# Side-chain requirements of a minibinder against a phytanoyl-CoA dioxygenase family protein

A surface that mixes exposed hydrocarbon with charged groups poses a double problem: a binder must cover the nonpolar side chains while leaving the neighbouring charges either solvated or paired. The site examined here, on a phytanoyl-CoA dioxygenase family protein from a Poribacteria bacterium, was of this kind and consisted mostly of loops. Variants of a 73-residue helical minibinder were compared in turn with the working design, meaning the best sequence up to that point. All structures and all differences in binding came from computation, not experiment.

Target sequence: MDLEGIKADLDDTGYCIVEGAMPAEEADRMADRYFELHKQHFPNQQSYQSLQGLLNYDQMCWSWALHPQILELACHYLGRNMRFAEACSKWVMPGAEAGSVHADDLGLSEPFPSNMWLFQTMWMLTDFTENNGSTLMVPFSHRLRCNPNMIPTNECLIPAVGRRGSVLLWHGALWHASGANTTSSQHRIGLNLAYIPFWLNHAVGGWPPVSLEVFQRMPRLLQELNQHRVTAS

Starting binder sequence: GSLLVETLKQVFRLFYSLDIDLKDPEPYTPTLEEFKAIGKKNGVDVSKLSEEDVDLLRKLAIVKVNVMIKPAQ

This is the structural model for those sequences.
Amino acid sequence: MDLEGIKADLDDTGYCIVEGAMPAEEADRMADRYFELHKQHFPNQQSYQSLQGLLNYDQMCWSWALHPQILELACHYLGRNMRFAEACSKWVMPGAEAGSVHADDLGLSEPFPSNMWLFQTMWMLTDFTENNGSTLMVPFSHRLRCNPNMIPTNECLIPAVGRRGSVLLWHGALWHASGANTTSSQHRIGLNLAYIPFWLNHAVGGWPPVSLEVFQRMPRLLQELNQHRVTAS
Amino acid sequence: GSLLVETLKQVFRLFYSLDIDLKDPEPYTPTLEEFKAIGKKNGVDVSKLSEEDVDLLRKLAIVKVNVMIKPAQ
Repeated sequence: MDLEGIKADLDDTGYCIVEGAMPAEEADRMADRYFELHKQHFPNQQSYQSLQGLLNYDQMCWSWALHPQILELACHYLGRNMRFAEACSKWVMPGAEAGSVHADDLGLSEPFPSNMWLFQTMWMLTDFTENNGSTLMVPFSHRLRCNPNMIPTNECLIPAVGRRGSVLLWHGALWHASGANTTSSQHRIGLNLAYIPFWLNHAVGGWPPVSLEVFQRMPRLLQELNQHRVTAS
Repeated sequence: GSLLVETLKQVFRLFYSLDIDLKDPEPYTPTLEEFKAIGKKNGVDVSKLSEEDVDLLRKLAIVKVNVMIKPAQ
């Protein structure tokens, strides 16, 4: 990865798409696994589904949560003692409607802090196209340090387009939404891995904790990133 | 803060209402001075904002207009 180019894009535009960050074969295996996990966990399928708490259900994402260059970026923006926030898989089926444009404010008051307080990643486990439910973003909007409020954004949305194995990186204050999937047949799934600074209480995100059993099986570095969110039995 | 966001609302209303010639294939990319002049002509005052904030408003306007002039897919 070109870390200096990524930092320039994150600082100015508020997001960056990195091609070929994961091998296509790995993306294919993870997509197949997560489609099955969604079917197992959701008795009634919906056109947009987010399976949270993924660290408890699947170990394939563990090494991607620990990606060395992603961790370097997370430390740069969030500080040396940054923590893991959440892992979820997001399936957007044909016919899904677009979500509302928002910042991930986590209950922070406006104006939001100028320093980053949420580092977001979306690993494209399938192709993200202009019309298959890709994340929509408003470039530069993180610099406004507020929610969209009543600002009309519908003509400012840029879809995050990339081949499977790409990763979308974005600033938590960036205005974004899940896009509509207007295709008849394309199923889009992504792995969302997020990081926070040590001072942010992970509970503000409404994210499920890591079970003690799973935590004990984690490699040491992943334990260090998740010790703040372990549920004791 | 609030001045920047209120000015952005004015900028977006202005550029939404402009009678842009959709037959022009070239991207709309005003310079900072051209952007300020368009604002002044149309009653959008940016003189109390920092240059950095005015450039941010310009960049957001560029995104909006260039999305508006693209053909629907």

In the starting model, binder helices 1 and 3 faced a nonpolar patch formed by target residues P139, F140, L144, I151, C156 and I158. The target's charged D12, R143 and E155 lay alongside it.

## V63M

The V63M variant, altered in helix 3, was predicted to bind much more weakly than the starting design. Valine had rested against target P139, F140, C156 and I158, whereas methionine kept only P139 and C156. A compact, branched side chain apparently fitted this surface better than a long, flexible one.

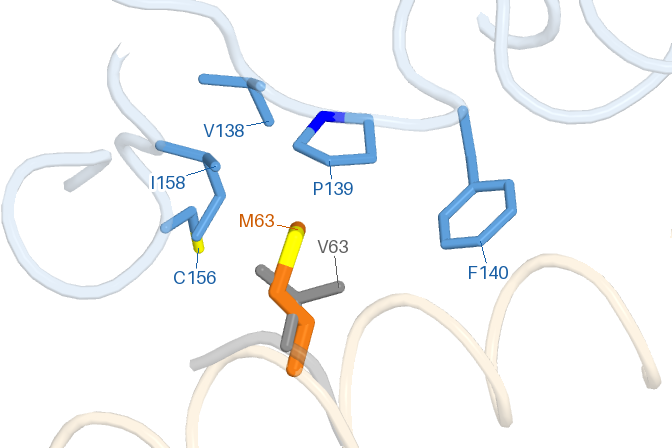
V63M, with the old side chain in gray, the new one in orange, and target residues including P139, F140, C156 and I158 in blue. These views use one predicted model apiece and draw its polar contacts as dashes; the text goes by what most predictions agree on, which may be fewer bonds.

## K59Q

With K59Q, also in helix 3, predicted binding was greatly reduced. The lysine had formed a salt bridge with target D12 and lain against F140, despite the nearby positive charge of R143. The variant could not be placed reliably on the target, but a neutral glutamine would have forfeited the ion pair.

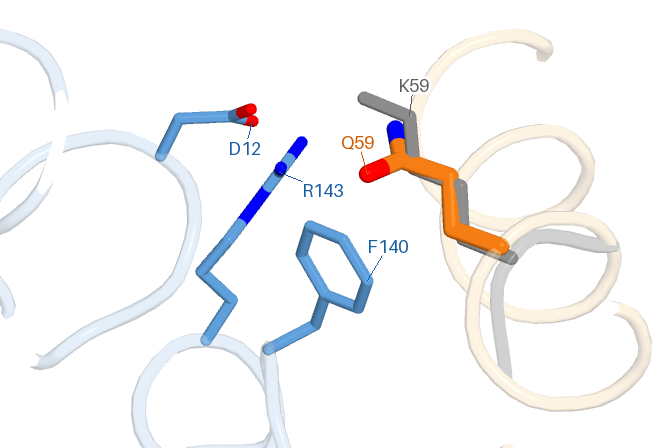
K59Q beside target D12, F140 and R143.

## F12Y+K64H

Combining F12Y in helix 1 with K64H in helix 3 gave a variant that scored far below the working design. Tyrosine retained the phenylalanine's contacts with target I151 and C156. Histidine still touched target C156 but lost the salt bridge to E155, and binder L56 lost contact with target L144. The missing ion pair was a plausible cause, although neither change was tested alone.

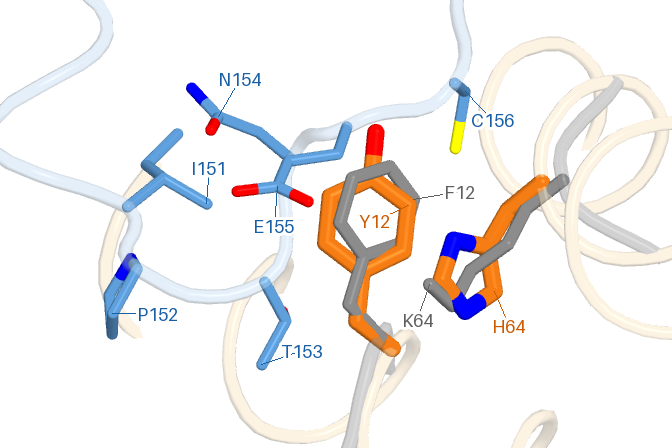
F12Y+K64H with the target segment from I151 to C156.

## L56F

Predicted binding fell sharply with L56F. In helix 3, the leucine had nestled against target F140, R143 and L144. No dependable complex emerged for the variant, so it was only an inference that the larger, rigid ring could not fit among them.

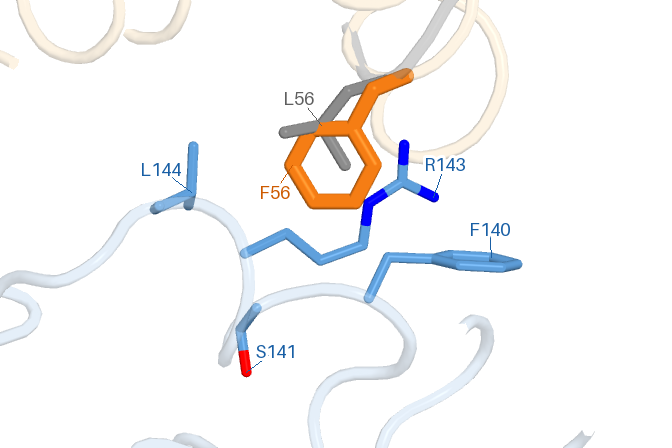
L56F laid onto the earlier design's pose, near target F140, R143 and L144.

## L4F

The L4F variant scored far below the working design. Near the start of helix 1, L4 had made a leucine-to-leucine contact with target L144. Phenylalanine's contacts remained uncertain, but since it is also nonpolar, its size or shape was the likelier difficulty.

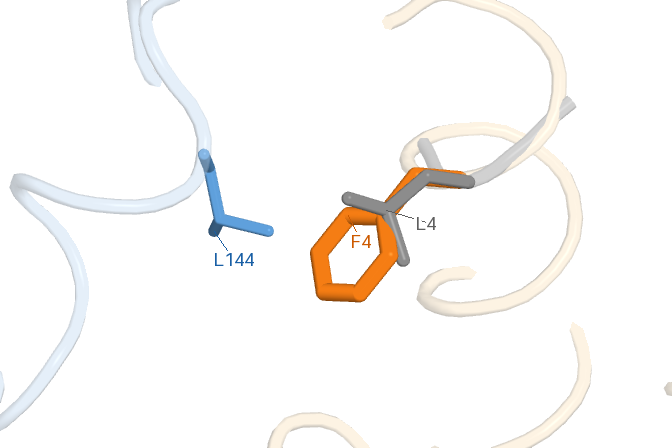
L4F superimposed on the earlier design's pose, next to target L144.

## K59I

The K59I change was predicted to weaken binding severely, and it left the binder without a well-defined placement. Isoleucine could in principle supply hydrocarbon to target F140, but no charge to D12. Together with K59Q, this suggested that neither polarity nor hydrophobicity alone could replace the lysine.

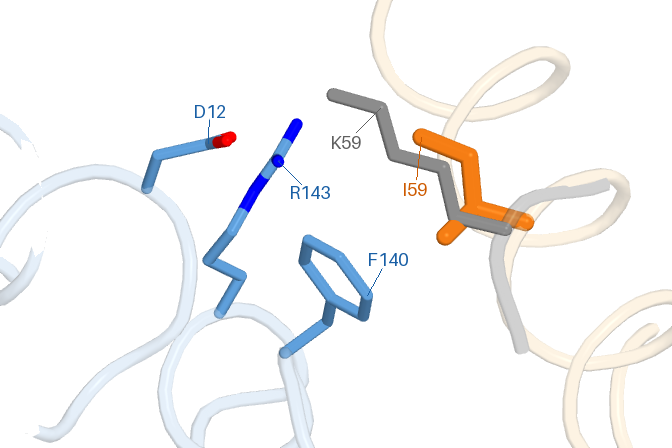
K59I with target D12, F140 and R143.

## E52K+K59D

The helix 3 variant E52K+K59D was predicted to bind far more weakly. Binder E52 had only grazed target R143, whereas K59 had paired with target D12. Both reversals could have brought like charges together, but with two changes and no trustworthy bound structure, the loss could not be apportioned.

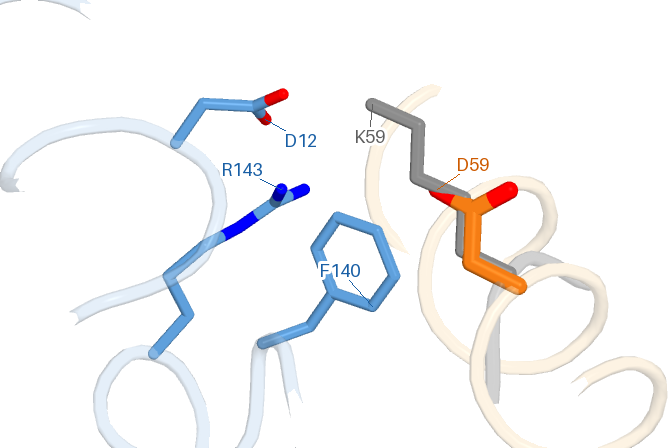
The K59D change near target D12, F140 and R143.

## R13A

With R13A in helix 1, predicted binding was improved. Neither arginine nor alanine touched the target consistently, so the contacts did not explain the gain; alanine's preference for helices may have contributed. This variant became the working design.

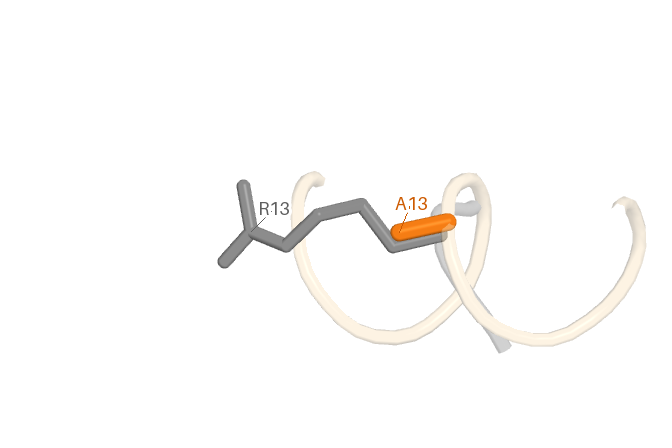
R13A, with no target residue close enough to be drawn.

## Y16I

The Y16I change left predicted binding essentially unchanged and was not kept. This helix 1 tyrosine had leaned on target E155, while isoleucine made no lasting contact. The ring's contact therefore seemed to contribute little in this design.

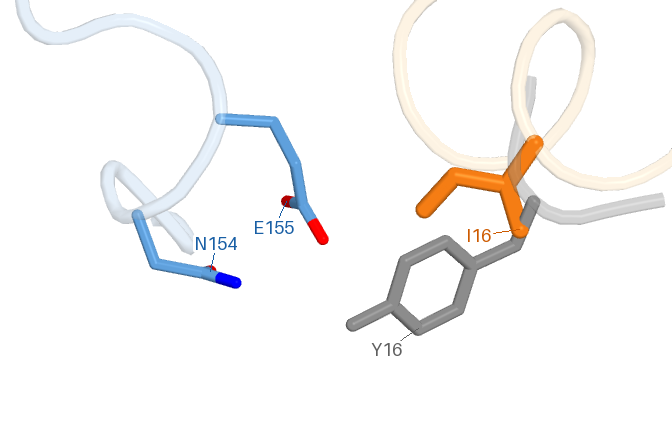
Y16I near target N154 and E155.

## V5I

The V5I variant scored about level with the working design. From helix 1, valine had only brushed target C146 and I151, whereas the larger isoleucine settled against L144 and C146. Closer nonpolar contact here brought no evident benefit, and valine was retained.

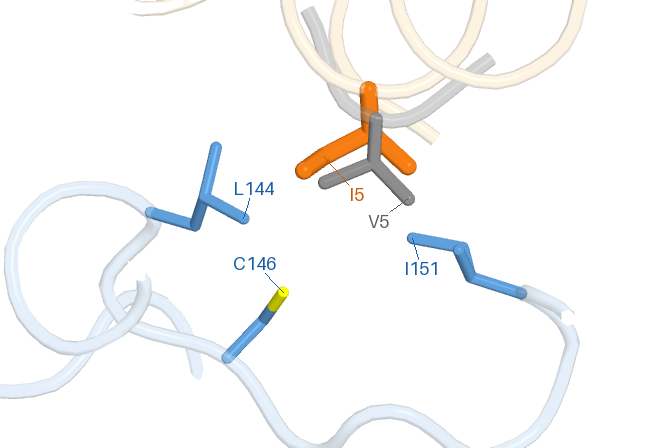
V5I with target L144, C146 and I151.

## L8I

Predicted binding was reduced by L8I in helix 1. Both isomers contacted target L144 and I151, so no lost partner accounted for the result. Isoleucine's branching next to the backbone may have suited the helix or the local packing less well.

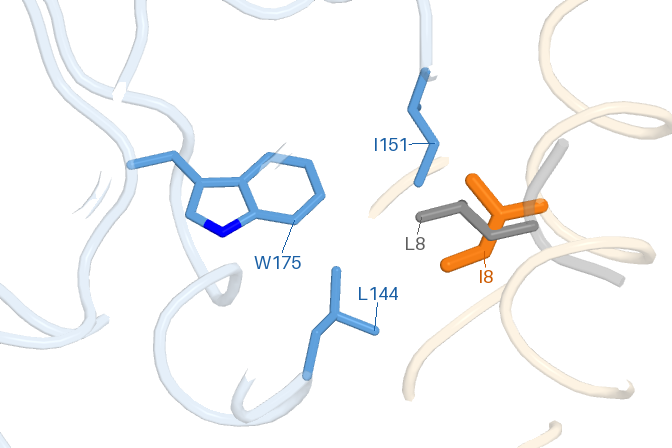
L8I with target L144, I151 and W175.

## L4A+K64S

The L4A+K64S variant scored far below the working design. Binder L4 had covered target L144, and binder K64 had formed a salt bridge with target E155. Both shorter replacements probably fell short of these partners, although the bound arrangement was unresolved and their separate costs were unknown.

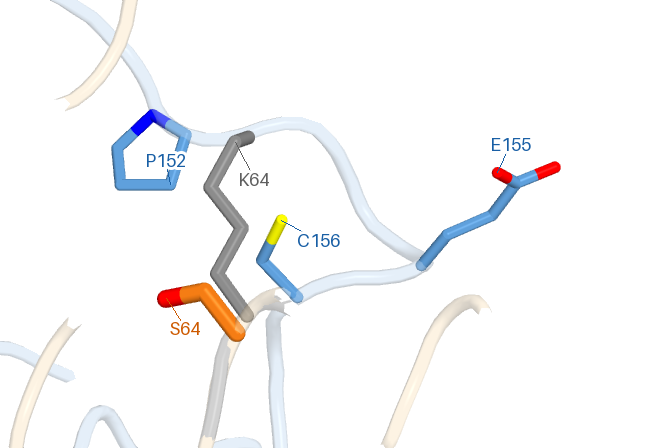
The K64S change near target P152, E155 and C156.

## Y16H+K59Y

For Y16H+K59Y, predicted binding was greatly reduced. Binder Y16 had touched target E155 and K59 had paired with target D12, but the replacements could not be located with confidence. Removal of the lysine was the likelier cause, given the other variants at position 59, though this pair could not establish it.

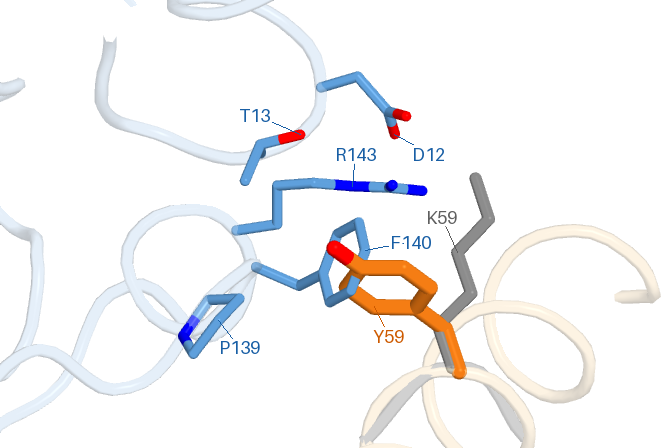
The K59Y change laid onto the earlier design's pose, with target D12, F140 and R143.

## L60K

The L60K variant was predicted to bind much more weakly. The helix 3 leucine had sat against the nonpolar target residues F140 and L144. No reliable complex was obtained, plausibly because burying a charged amine there would strip away its water without providing a counter-charge.

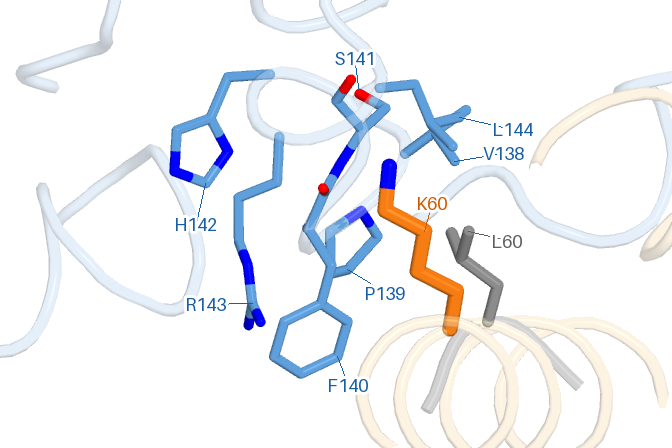
L60K overlaid on the earlier design's pose, beside target residues V138 to L144.

## P71R

The P71R variant was predicted to bind more tightly. At the end of helix 3, proline had made no persistent target contact, whereas arginine donated a hydrogen bond to the backbone of target N154. Binder K70 also gained a salt bridge with target E130. These polar contacts probably extended the interface, perhaps helped by the removal of a helix-disrupting proline. P71R joined R13A in the working design.

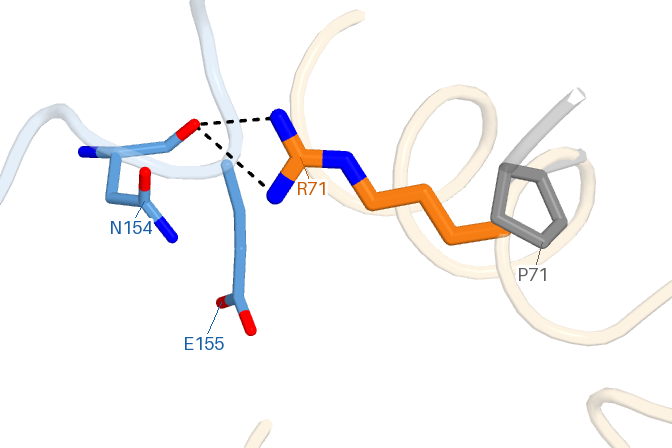
P71R beside target N154 and E155.

## F12Y+Y16H

The helix 1 pair F12Y+Y16H scored above the working design and was carried forward. Tyrosine at position 12 kept the contacts with target I151 and C156, and histidine preserved the hydrogen bond that Y16 by then made to target E155. Binder L8 lost its contact with target I151. These contacts did not explain the gain, and neither change could be credited alone. The result did suggest that K64H had been the liability in F12Y+K64H.

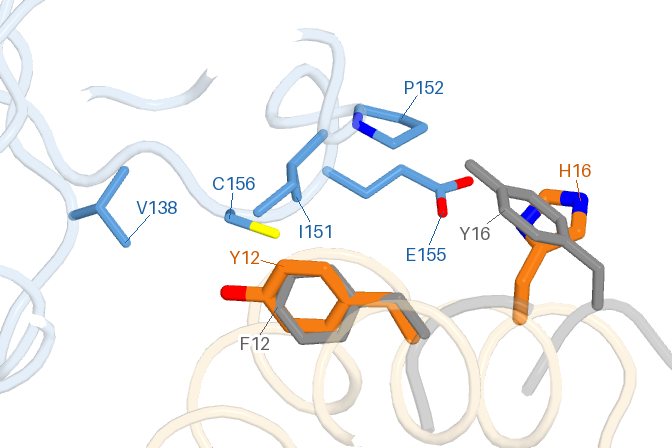
F12Y+Y16H with target residues including I151, E155 and C156.

## K64H+M68Y

With K64H+M68Y in helix 3, predicted binding was reduced. Histidine touched target E155 and C156 without reproducing the lysine's salt bridge, while tyrosine lay against E155 as methionine had. Binder L56 again lost contact with target L144. Histidine is mostly neutral at physiological pH, and every variant lacking K64 scored lower, which pointed to a need for its charge, although that position was never changed alone.

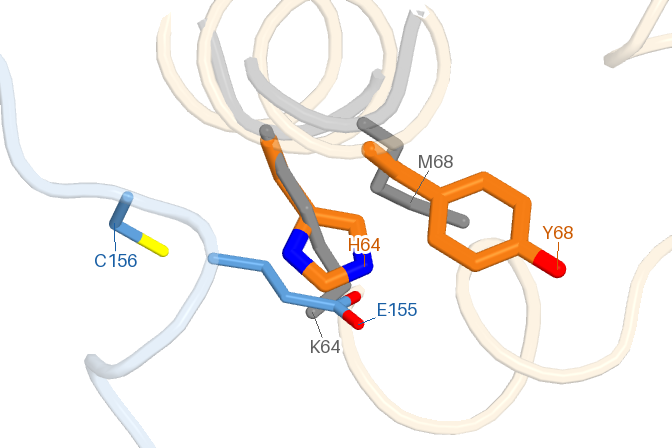
K64H+M68Y beside target E155 and C156.

## R13A+P71R+F12Y+Y16H

The best design overall carried R13A+P71R+F12Y+Y16H. It was predicted to bind far more tightly than the starting design, and its interface was modelled with confidence.

Final binder sequence: GSLLVETLKQVYALFHSLDIDLKDPEPYTPTLEEFKAIGKKNGVDVSKLSEEDVDLLRKLAIVKVNVMIKRAQ

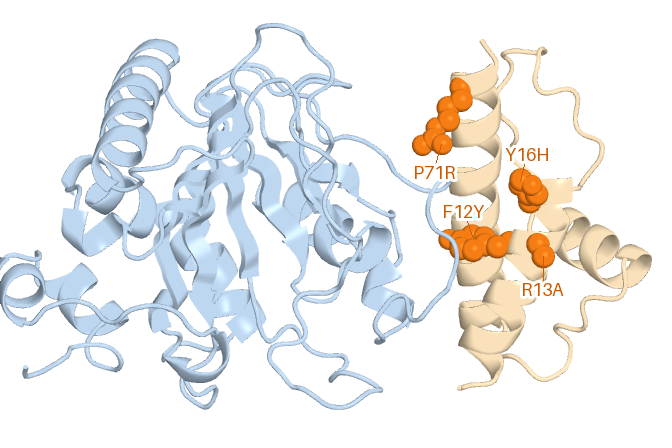
The final complex, with the target in pale blue, the binder in pale orange and the side chains that differ from the start as orange spheres.

The predictions favored a closely fitted aliphatic core: leucines at binder positions 4, 8, 56 and 60 around target L144, the latter two also covering F140, and a compact valine at 63 against target P139, F140, C156 and I158. An aromatic ring at binder position 12 covered target I151 and C156. Around this core, they favored lysine at 59 for target D12 and, less directly, lysine at 64 for target E155. Arginine at 71 added a hydrogen bond to the target backbone, accompanied by the pairing of binder K70 with target E130. Alanine at 13 and the combination of Y12 with H16 were also preferred, for reasons the contacts left open.

The changes to avoid, on these predictions, were enlarging or rebranching the core's aliphatic side chains, introducing a charge against the nonpolar patch, and removing the lysines that paired with the target's acidic residues.